# Shaping a nanobody against a Paraburkholderia OB-fold protein

The target is a putative OB-fold protein from Paraburkholderia: MSHVIPDSIERPVWAIPGSIVYASDGSPRVMAGVCRHCGQSVFPPPKVCPACWEETIDKIEVPSTGTVYTYSVVHSGRAGWKTPYVLAFVDFKERNVRVAGIVQCPEGWRPELDSIVRVGTGIVCNDANGEPVYAHCFLPE

The starting binder is a nanobody (VHH): QVQLVESGGALVQPGGSLRLSCAASGFTDGIKVARWYRQAPGKEREWVAGMNVRIGYPSYEDSVKGRFTISRDDARNTVYLQMNSLKPEDTAVYYCNVYAKTDYWGQGTQVTVSS

This is the structural model for those sequences.
């Protein structure tokens, strides 16, 4: 189940704290928000709804797979990030939410529009102390 | 022109069940969220349950979780609240609310749970 605090390892640092949970089958799931007042879906889940400004956001799990809406190949990215990398925008229609993330895949693989990818996790950079920073990513199904 | 009509309120014994209905008509824009509120005598209106219509996501106030179930019949444009294991503290006027471009309210239906 949870591997939040290993005995011999410090807790991993997440780029978006609380954005990933692990399902009972061990698969990572992205957490999205849905407003109980106006119905707005949003990622990552905020405290206050960006559409109606009510504090009515529920956190909900997103399915483990989604549909590629678009992607781009980033050649000149953030300092310290290895380029080029593929940034995909993935729709999770069951939750009416679009999530951006780096594609982690075998050499040469590129997502096809409208194809299925699955949620994974990976290192996206290192913090000021040189420790790895983790985030959600997308993988071939 | 927009109308919400609640029905199903009744007098029931503790432990009993009721199903409330909220029939929606006259909406030209899609309903985004359907909700039930209740107001007991001398108390403020409180949210009970809601449903995000687009994704089918229900949510519940803590005191009713496991006892109440919100559901929707798209064909009839009707929202339901199934209330099981009713308690005297569930006694209230129950109001249907929907959000489309704004909030719309029904007139309410009385639920009385007598001990």
């Amino acid at each position: 189940m949870s591997h939040v605090i290993p005995d011999s390892i410090e807790r991993p640092v997440w780029a978006i704290p609380g954005s990933i949970v692990y399902a009972s089958d061990g698969s990572p799931r992205v957490m999205a928000g849905v407003c109980r007042h106006c119905g707005q879906s949003v990622f990552p889940p905020p405290k206050v709804c960006p559409a109606c400004w009510e504090e009515t956001i529920d956190k909900i799990e997103v399915p483990s797979t989604g549909t590629v809406y678009t992607y781009s190949v980033v050649h000149s990215g953030r300092a310290g990030w290895k380029t080029p990398y593929v940034l995909a925008f993935v729709d999770f229609k069951e939750r009416n939410v679009r999530v951006a993330g780096i594609v982690q895949c075998p050499e040469g693989w590129r997502p096809e529009l409208d194809s299925i990818v699955r949620v994974g996790t990976g290192i996206v950079c290192n913090d000021a102390n040189g420790e790895p920073v983790y985030a959600h990513c997308f993988l071939p199904e | 022109q927009v109308q919400l009509v609640e029905s199903g309120g009744a007098l029931v014994q503790p432990g009993g069940s009721l199903r409330l209905s909220c029939a929606a008509s006259g909406f030209t824009d899609g309903i985004k969220v359907a909700r039930w509120y209740r107001q007991a005598p001398g108390k403020e209106r409180e949210w009970v349950a809601g449903m995000n219509v687009r994704i089918g996501y229900p949510s519940y106030e803590d005191s009713v979780k496991g006892r109440f179930t919100i559901s929707r019949d798209d064909a009839r444009n009707t929202v339901y609240l199934q209330m099981n294991s009713l308690k005297p503290e569930d006694t209230a006027v129950y109001y249907c609310n929907v959000y489309a471009k704004t909030d719309y309210w029904g007139q309410g239906t009385q639920v009385t749970v007598s001990s």

The site combines target strand residues V34, C35, G39, S41, D58, I60 and N96 with loop residues R36, H37, C38, E94 and R95. The nanobody's CDR1 and CDR3 loops meet the target's R36–C38 loop, and its framework residue W47 rests against R36. CDR2 covers the neighbouring strands and reaches target E94–N96. Numbering is sequential along each chain and follows no antibody scheme.

Every structure and effect described here is a prediction, and none comes from a binding measurement. Each candidate is made from the reference, the best design so far, and compared with it.

## CDR1 and the target's R36–C38 loop

The first candidate, R35H in CDR1, is predicted to be very harmful. In the reference, binder R35 lies against target H37 and hydrogen bonds to the backbone of R36 and H37. Arginine carries its hydrogen-bond donors at the end of a long side chain, and histidine probably cannot reach the same backbone atoms. The candidate has no reliable bound arrangement, so its own contacts are unknown.

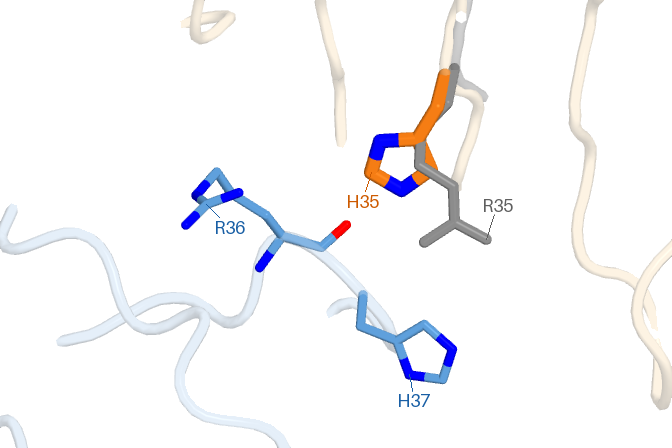
R35H is overlaid on the reference pose near target R36 and H37, with the old side chain gray, the new one orange and target residues blue. Here and below, any dashes link polar atoms that lie close in one sampled model; only those that persist from model to model count as bonds in the text.

With V33I+R35L, both in CDR1, predicted binding is sharply reduced. Binder V33 normally sits against target C38, a small nonpolar contact that isoleucine might crowd. Leucine at 35 has no side-chain donors to offer the target backbone. Either change could contribute, and the modelled complex is too uncertain to separate them.

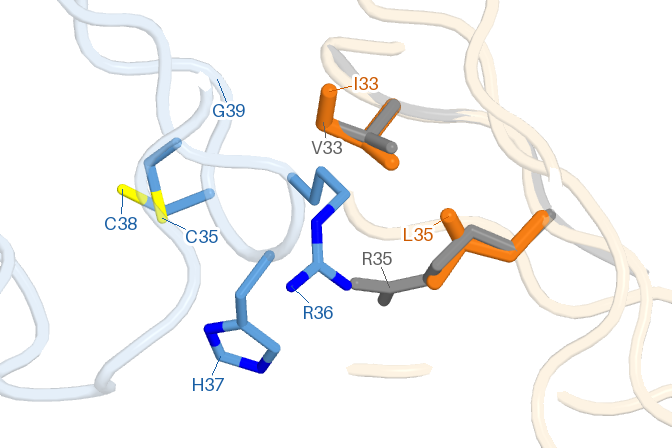
V33I+R35L is overlaid on the reference pose beside target residues C35 through G39.

## CDR2 and its partners across the site

Y57I, in CDR2, is predicted to be severely damaging. Binder Y57 spreads its ring across V34, D58 and I60 on the target strands. Isoleucine is also hydrophobic, but it is shorter and branched, and the candidate finds no convincing placement. This patch seems to need a broad ring as well as nonpolar character.

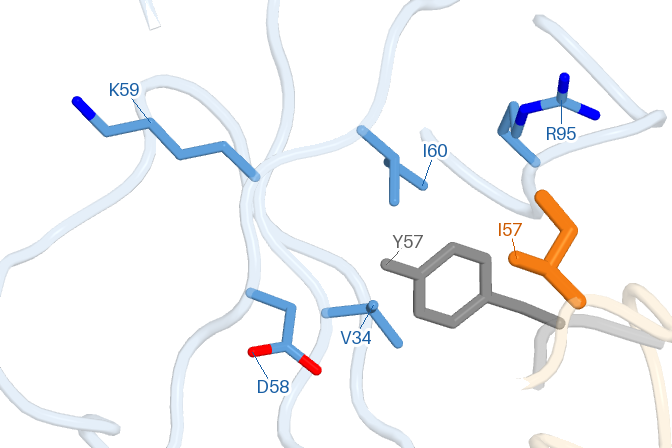
Y57I is shown with target V34, D58, K59, I60 and R95.

The pair R35K+R54Y greatly reduces predicted binding. Lysine keeps the positive charge at binder position 35 but lacks arginine's flat, branched array of donors. In CDR2, tyrosine displaces R54, which touches target N96 and hydrogen bonds to it. No dependable new contacts emerge. The result fits a specific need for arginine at 35, although the second replacement prevents a clean conclusion.

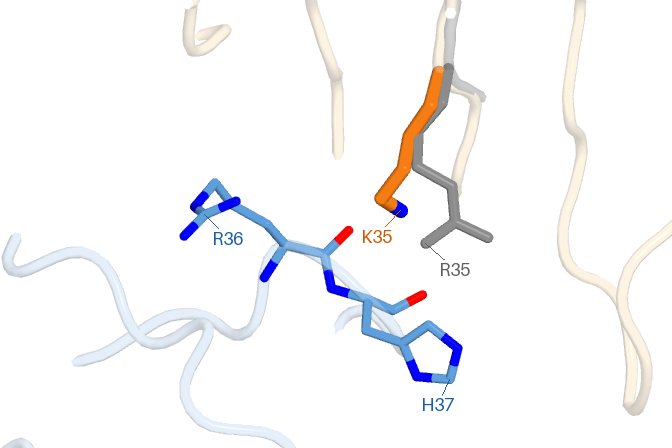
R35K is overlaid on the reference pose next to target R36 and H37.

R54K+D103A is predicted to be harmful, though less so than the preceding candidates. Lysine shortens the side chain facing target N96, while alanine removes the CDR3 carboxylate that hydrogen bonds to target H37. Losing that polar partner is a plausible cost, but the binder's position becomes uncertain and neither replacement is tested alone.

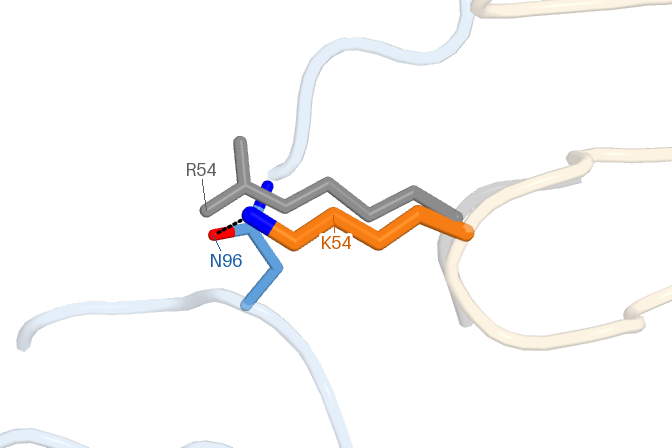
R54K is shown beside target N96.

For V33G+I55R, predicted binding is again much reduced. Glycine leaves CDR1 position 33 without a side chain to cover target C38. In CDR2, the compact I55, which lies against target E94 and R95, becomes long and positively charged. Arginine might pair with E94, but it might also be repelled by R95, and there is no trustworthy pose to show which happens.

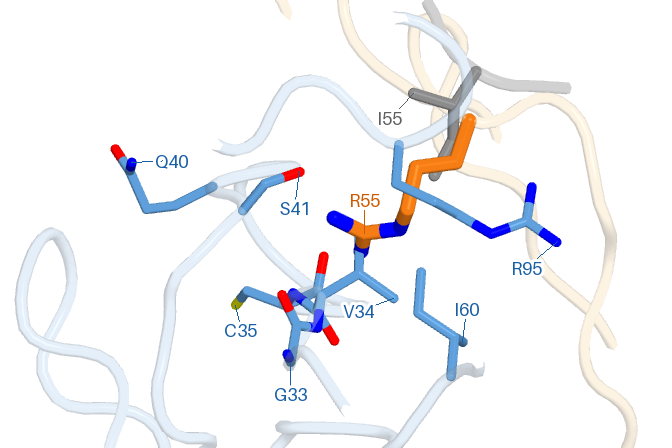
I55R is overlaid on the reference pose among target residues including V34, S41, I60 and R95.

The CDR2 combination N52V+I55N is predicted to be highly damaging. Binder N52 touches target V34 and hydrogen bonds to the backbone of G39, a bond that valine's side chain cannot make. Asparagine at 55 puts an amide where a hydrocarbon meets target E94 and R95. Exchanging polar and nonpolar character may mismatch either position, though the new contacts cannot be resolved. The starting design is still the reference.

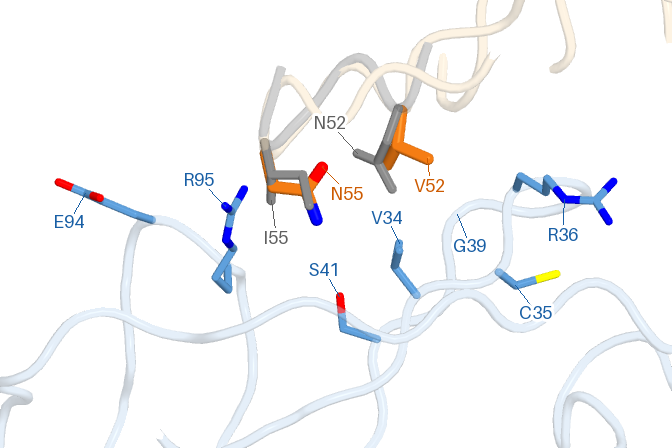
N52V+I55N is shown with target residues including V34, G39, E94 and R95.

## CDR2 along the target strands

With G56D+S59F, both in CDR2, predicted binding is improved. Binder S59 touches only target R36, whereas F59 extends across V34, R36, D58 and I60. Position 56 makes no lasting contact as either glycine or aspartate. The neighbours adjust: binder N52 and Y57 give up target V34, and Y57 picks up R95. The added aromatic coverage is an appealing explanation, but replacing a flexible glycine could also steady the loop, so the credit belongs to the pair. This candidate becomes the reference.

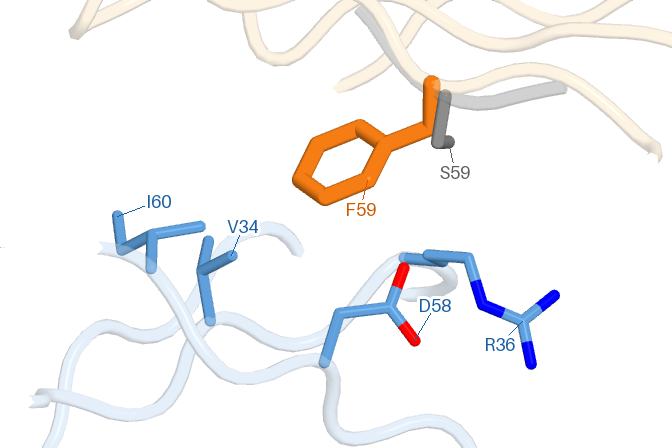
S59F is shown with target V34, R36, D58 and I60.

Adding P58L is predicted to be advantageous. Neither proline nor leucine at this CDR2 position holds a contact with the target, yet the surrounding interface changes. Binder D56 gains a backbone hydrogen bond with target R95. Binder Y57 leaves R95, returns to V34 and forms a hydrogen bond to target D58, while F59 withdraws from V34 and D58. Proline restricts backbone geometry, so removing it may let the loop settle differently. P58L is carried forward, and the reference now contains G56D+P58L+S59F.

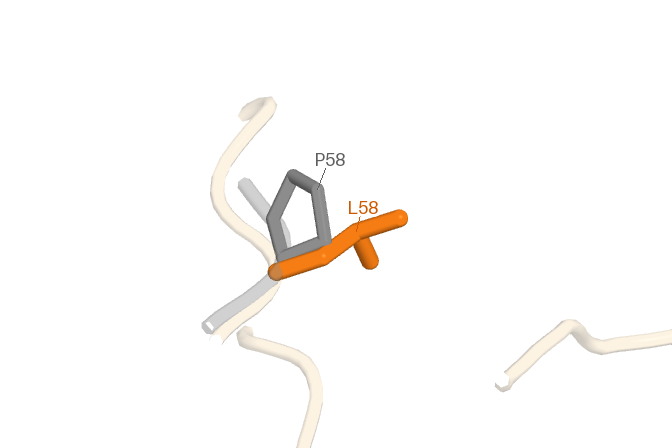
P58L is shown with no target residue close enough to be drawn.

D56N leaves predicted binding essentially unchanged. The similarly sized asparagine removes a negative charge from CDR2, and the backbone hydrogen bond with target R95 disappears. Neither the charge nor that bond therefore seems to contribute much, a reminder that a contact appearing alongside an improvement need not be its cause. The reference keeps D56.

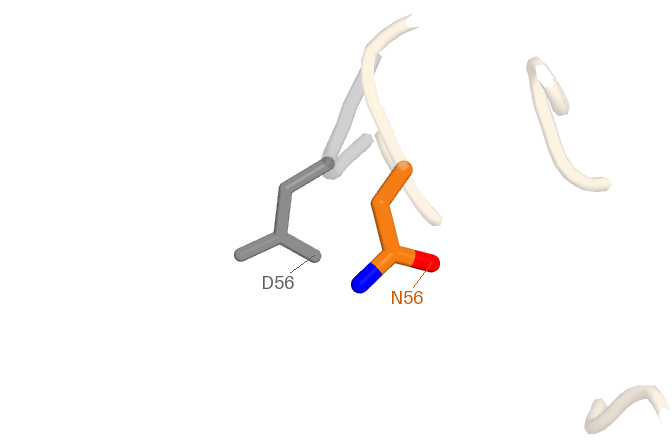
D56N is shown without target residues, none being near enough to draw.

I55V+Y57F is predicted to be strongly harmful. In the current reference, binder I55 nestles among target V34, E94, R95 and N96, but the smaller valine retains only R95. F57 still covers target V34, D58 and I60, yet without a hydroxyl it loses the hydrogen bond to D58. Binder D56 also loses its backbone bond with R95, though D56N suggests that this matters little. The likelier costs are the thinner packing at 55, the missing hydroxyl at 57, or both.

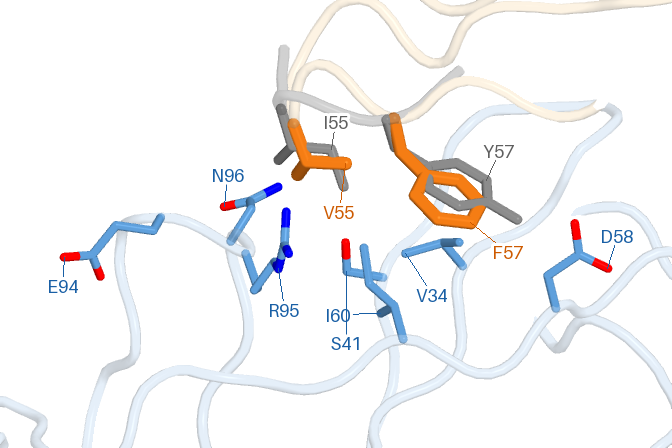
I55V+Y57F is shown with target V34, S41, D58, I60 and E94 through N96.

## Around target R36, H37 and C38

Predicted binding is drastically reduced by F59Y+D103R. In the reference, F59 in CDR2 leans on target R36, and D103 in CDR3 both touches and hydrogen bonds to H37. Tyrosine adds a hydroxyl that must be accommodated, while arginine reverses the charge at 103 and lengthens the side chain. The reversal is chemically the bigger change, but with no credible bound structure and no single replacement to compare, the cause stays open.

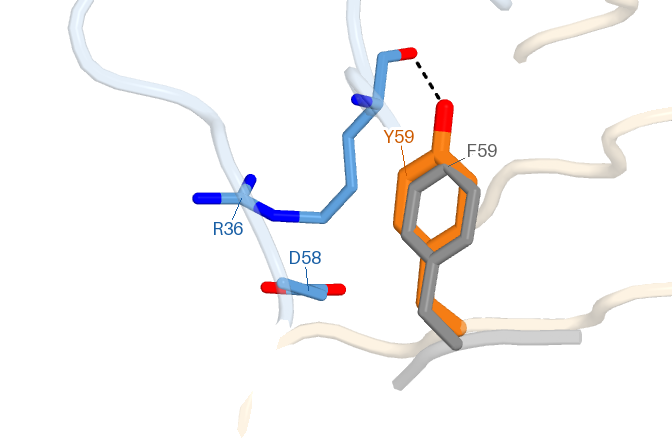
F59Y is shown near target R36 and D58.

Y99F, in CDR3, is predicted to be tolerated, with no clear gain or loss. Phenylalanine rests against target H37 and C38 just as tyrosine does. The ring appears to do the work at this position, and the hydroxyl seems dispensable. The reference retains Y99.

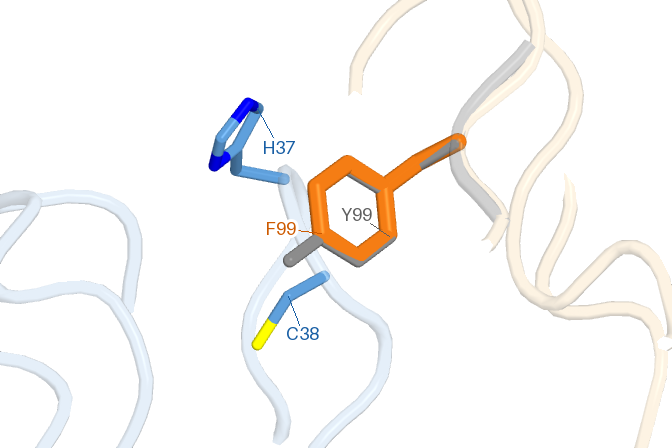
Y99F is shown beside target H37 and C38.

The CDR1 replacement V33N is predicted to be very damaging. Valine's nonpolar contact with target C38 gives way to a hydrogen bond to that residue's backbone. CDR2 shifts too: binder Y57 loses target V34 and its hydrogen bond to D58, F59 moves onto those residues, and D56 loses its bond with R95. The new hydrogen bond apparently does not repay the lost packing and the wider rearrangement. An amide must also shed water to enter an interface, which may add to the cost.

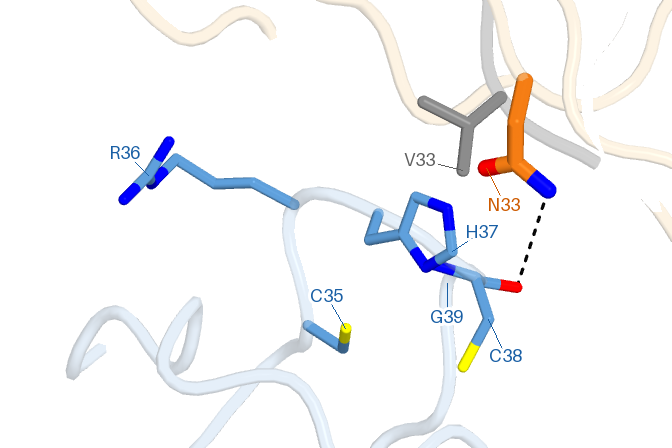
V33N is shown with target residues C35 through G39.

## CDR2 beside target N96

R54S is predicted to be harmless, faring about as well as the reference. Although binder R54 hydrogen bonds to target N96 in the starting design, it only grazes that residue in the current reference. Serine makes no persistent contact, and there seems to be little to lose by shortening the side chain. The replacement is not carried forward.

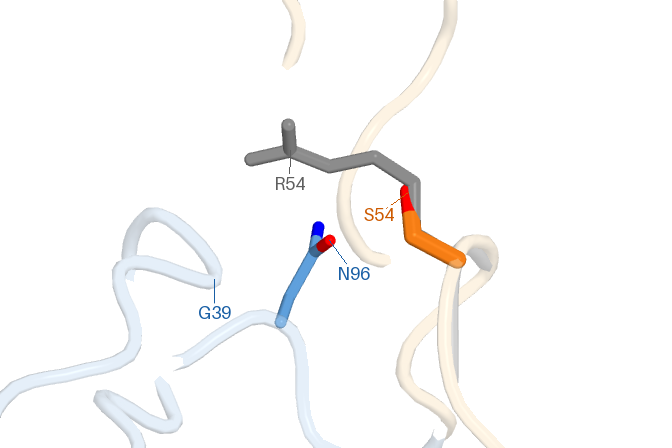
R54S is shown with target G39 and N96.

With R54E, predicted binding is about unchanged. Glutamate brushes target N96 as lightly as arginine does, despite its opposite charge. Together with the serine result, this suggests that neither length nor charge matters much at binder position 54 in this reference. R54 stays.

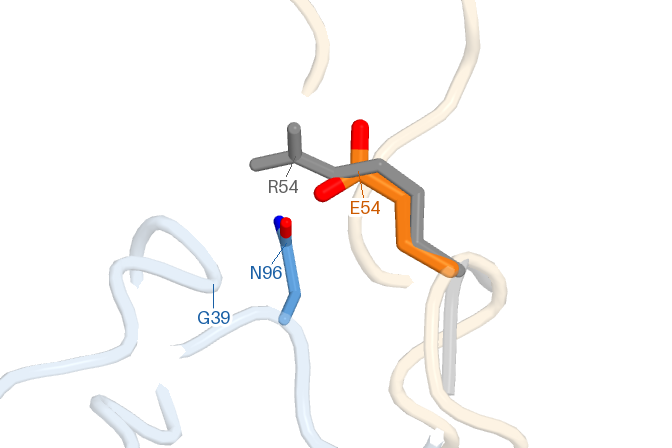
R54E is shown near target G39 and N96.

## The interface as a whole

The best design overall carries G56D+P58L+S59F: QVQLVESGGALVQPGGSLRLSCAASGFTDGIKVARWYRQAPGKEREWVAGMNVRIDYLFYEDSVKGRFTISRDDARNTVYLQMNSLKPEDTAVYYCNVYAKTDYWGQGTQVTVSS

Its predicted binding is greatly improved over the starting design, although the modelled interface is only moderately certain.

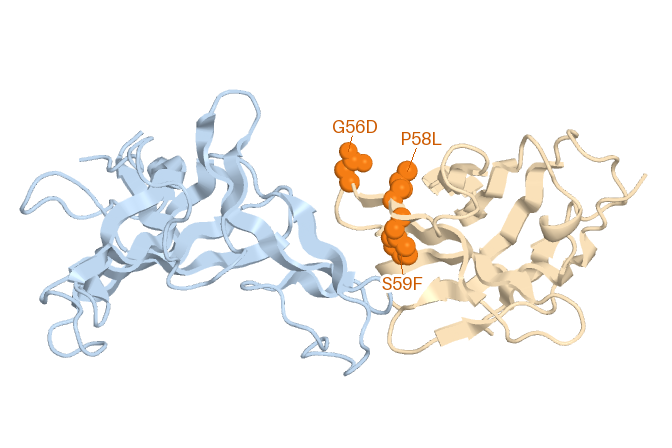
The final complex shows the target in pale blue and the binder in pale orange, with side chains that differ from the start as orange spheres.

The predictions favor a binder that meets the target's R36–C38 loop with both hydrogen bonds and close nonpolar contact. That means arginine at binder position 35 to reach the backbone of R36 and H37, valine at 33 against C38, and an aromatic ring at 99, where tyrosine and phenylalanine serve about equally. Aspartate at 103 also looks worth keeping for its bond to H37, though the evidence comes only from paired replacements.

In CDR2, the favored arrangement has tyrosine at 57, with its ring across target V34, D58 and I60 and its hydroxyl available to D58. Leucine is preferred to proline at binder position 58, probably through loop shape. Paired replacements support, less directly, asparagine at 52 for the target's G39 backbone, isoleucine at 55 to fill the space beside E94–N96, and phenylalanine at 59 against R36. Once this arrangement is in place, position 54 accepts small or oppositely charged side chains, and position 56 accepts aspartate or asparagine.

The predictions argue against substitutes for R35, a polar side chain at 33 and loss of the ring at 57. They also disfavor trimming I55 and Y57 together, even with replacements that look conservative.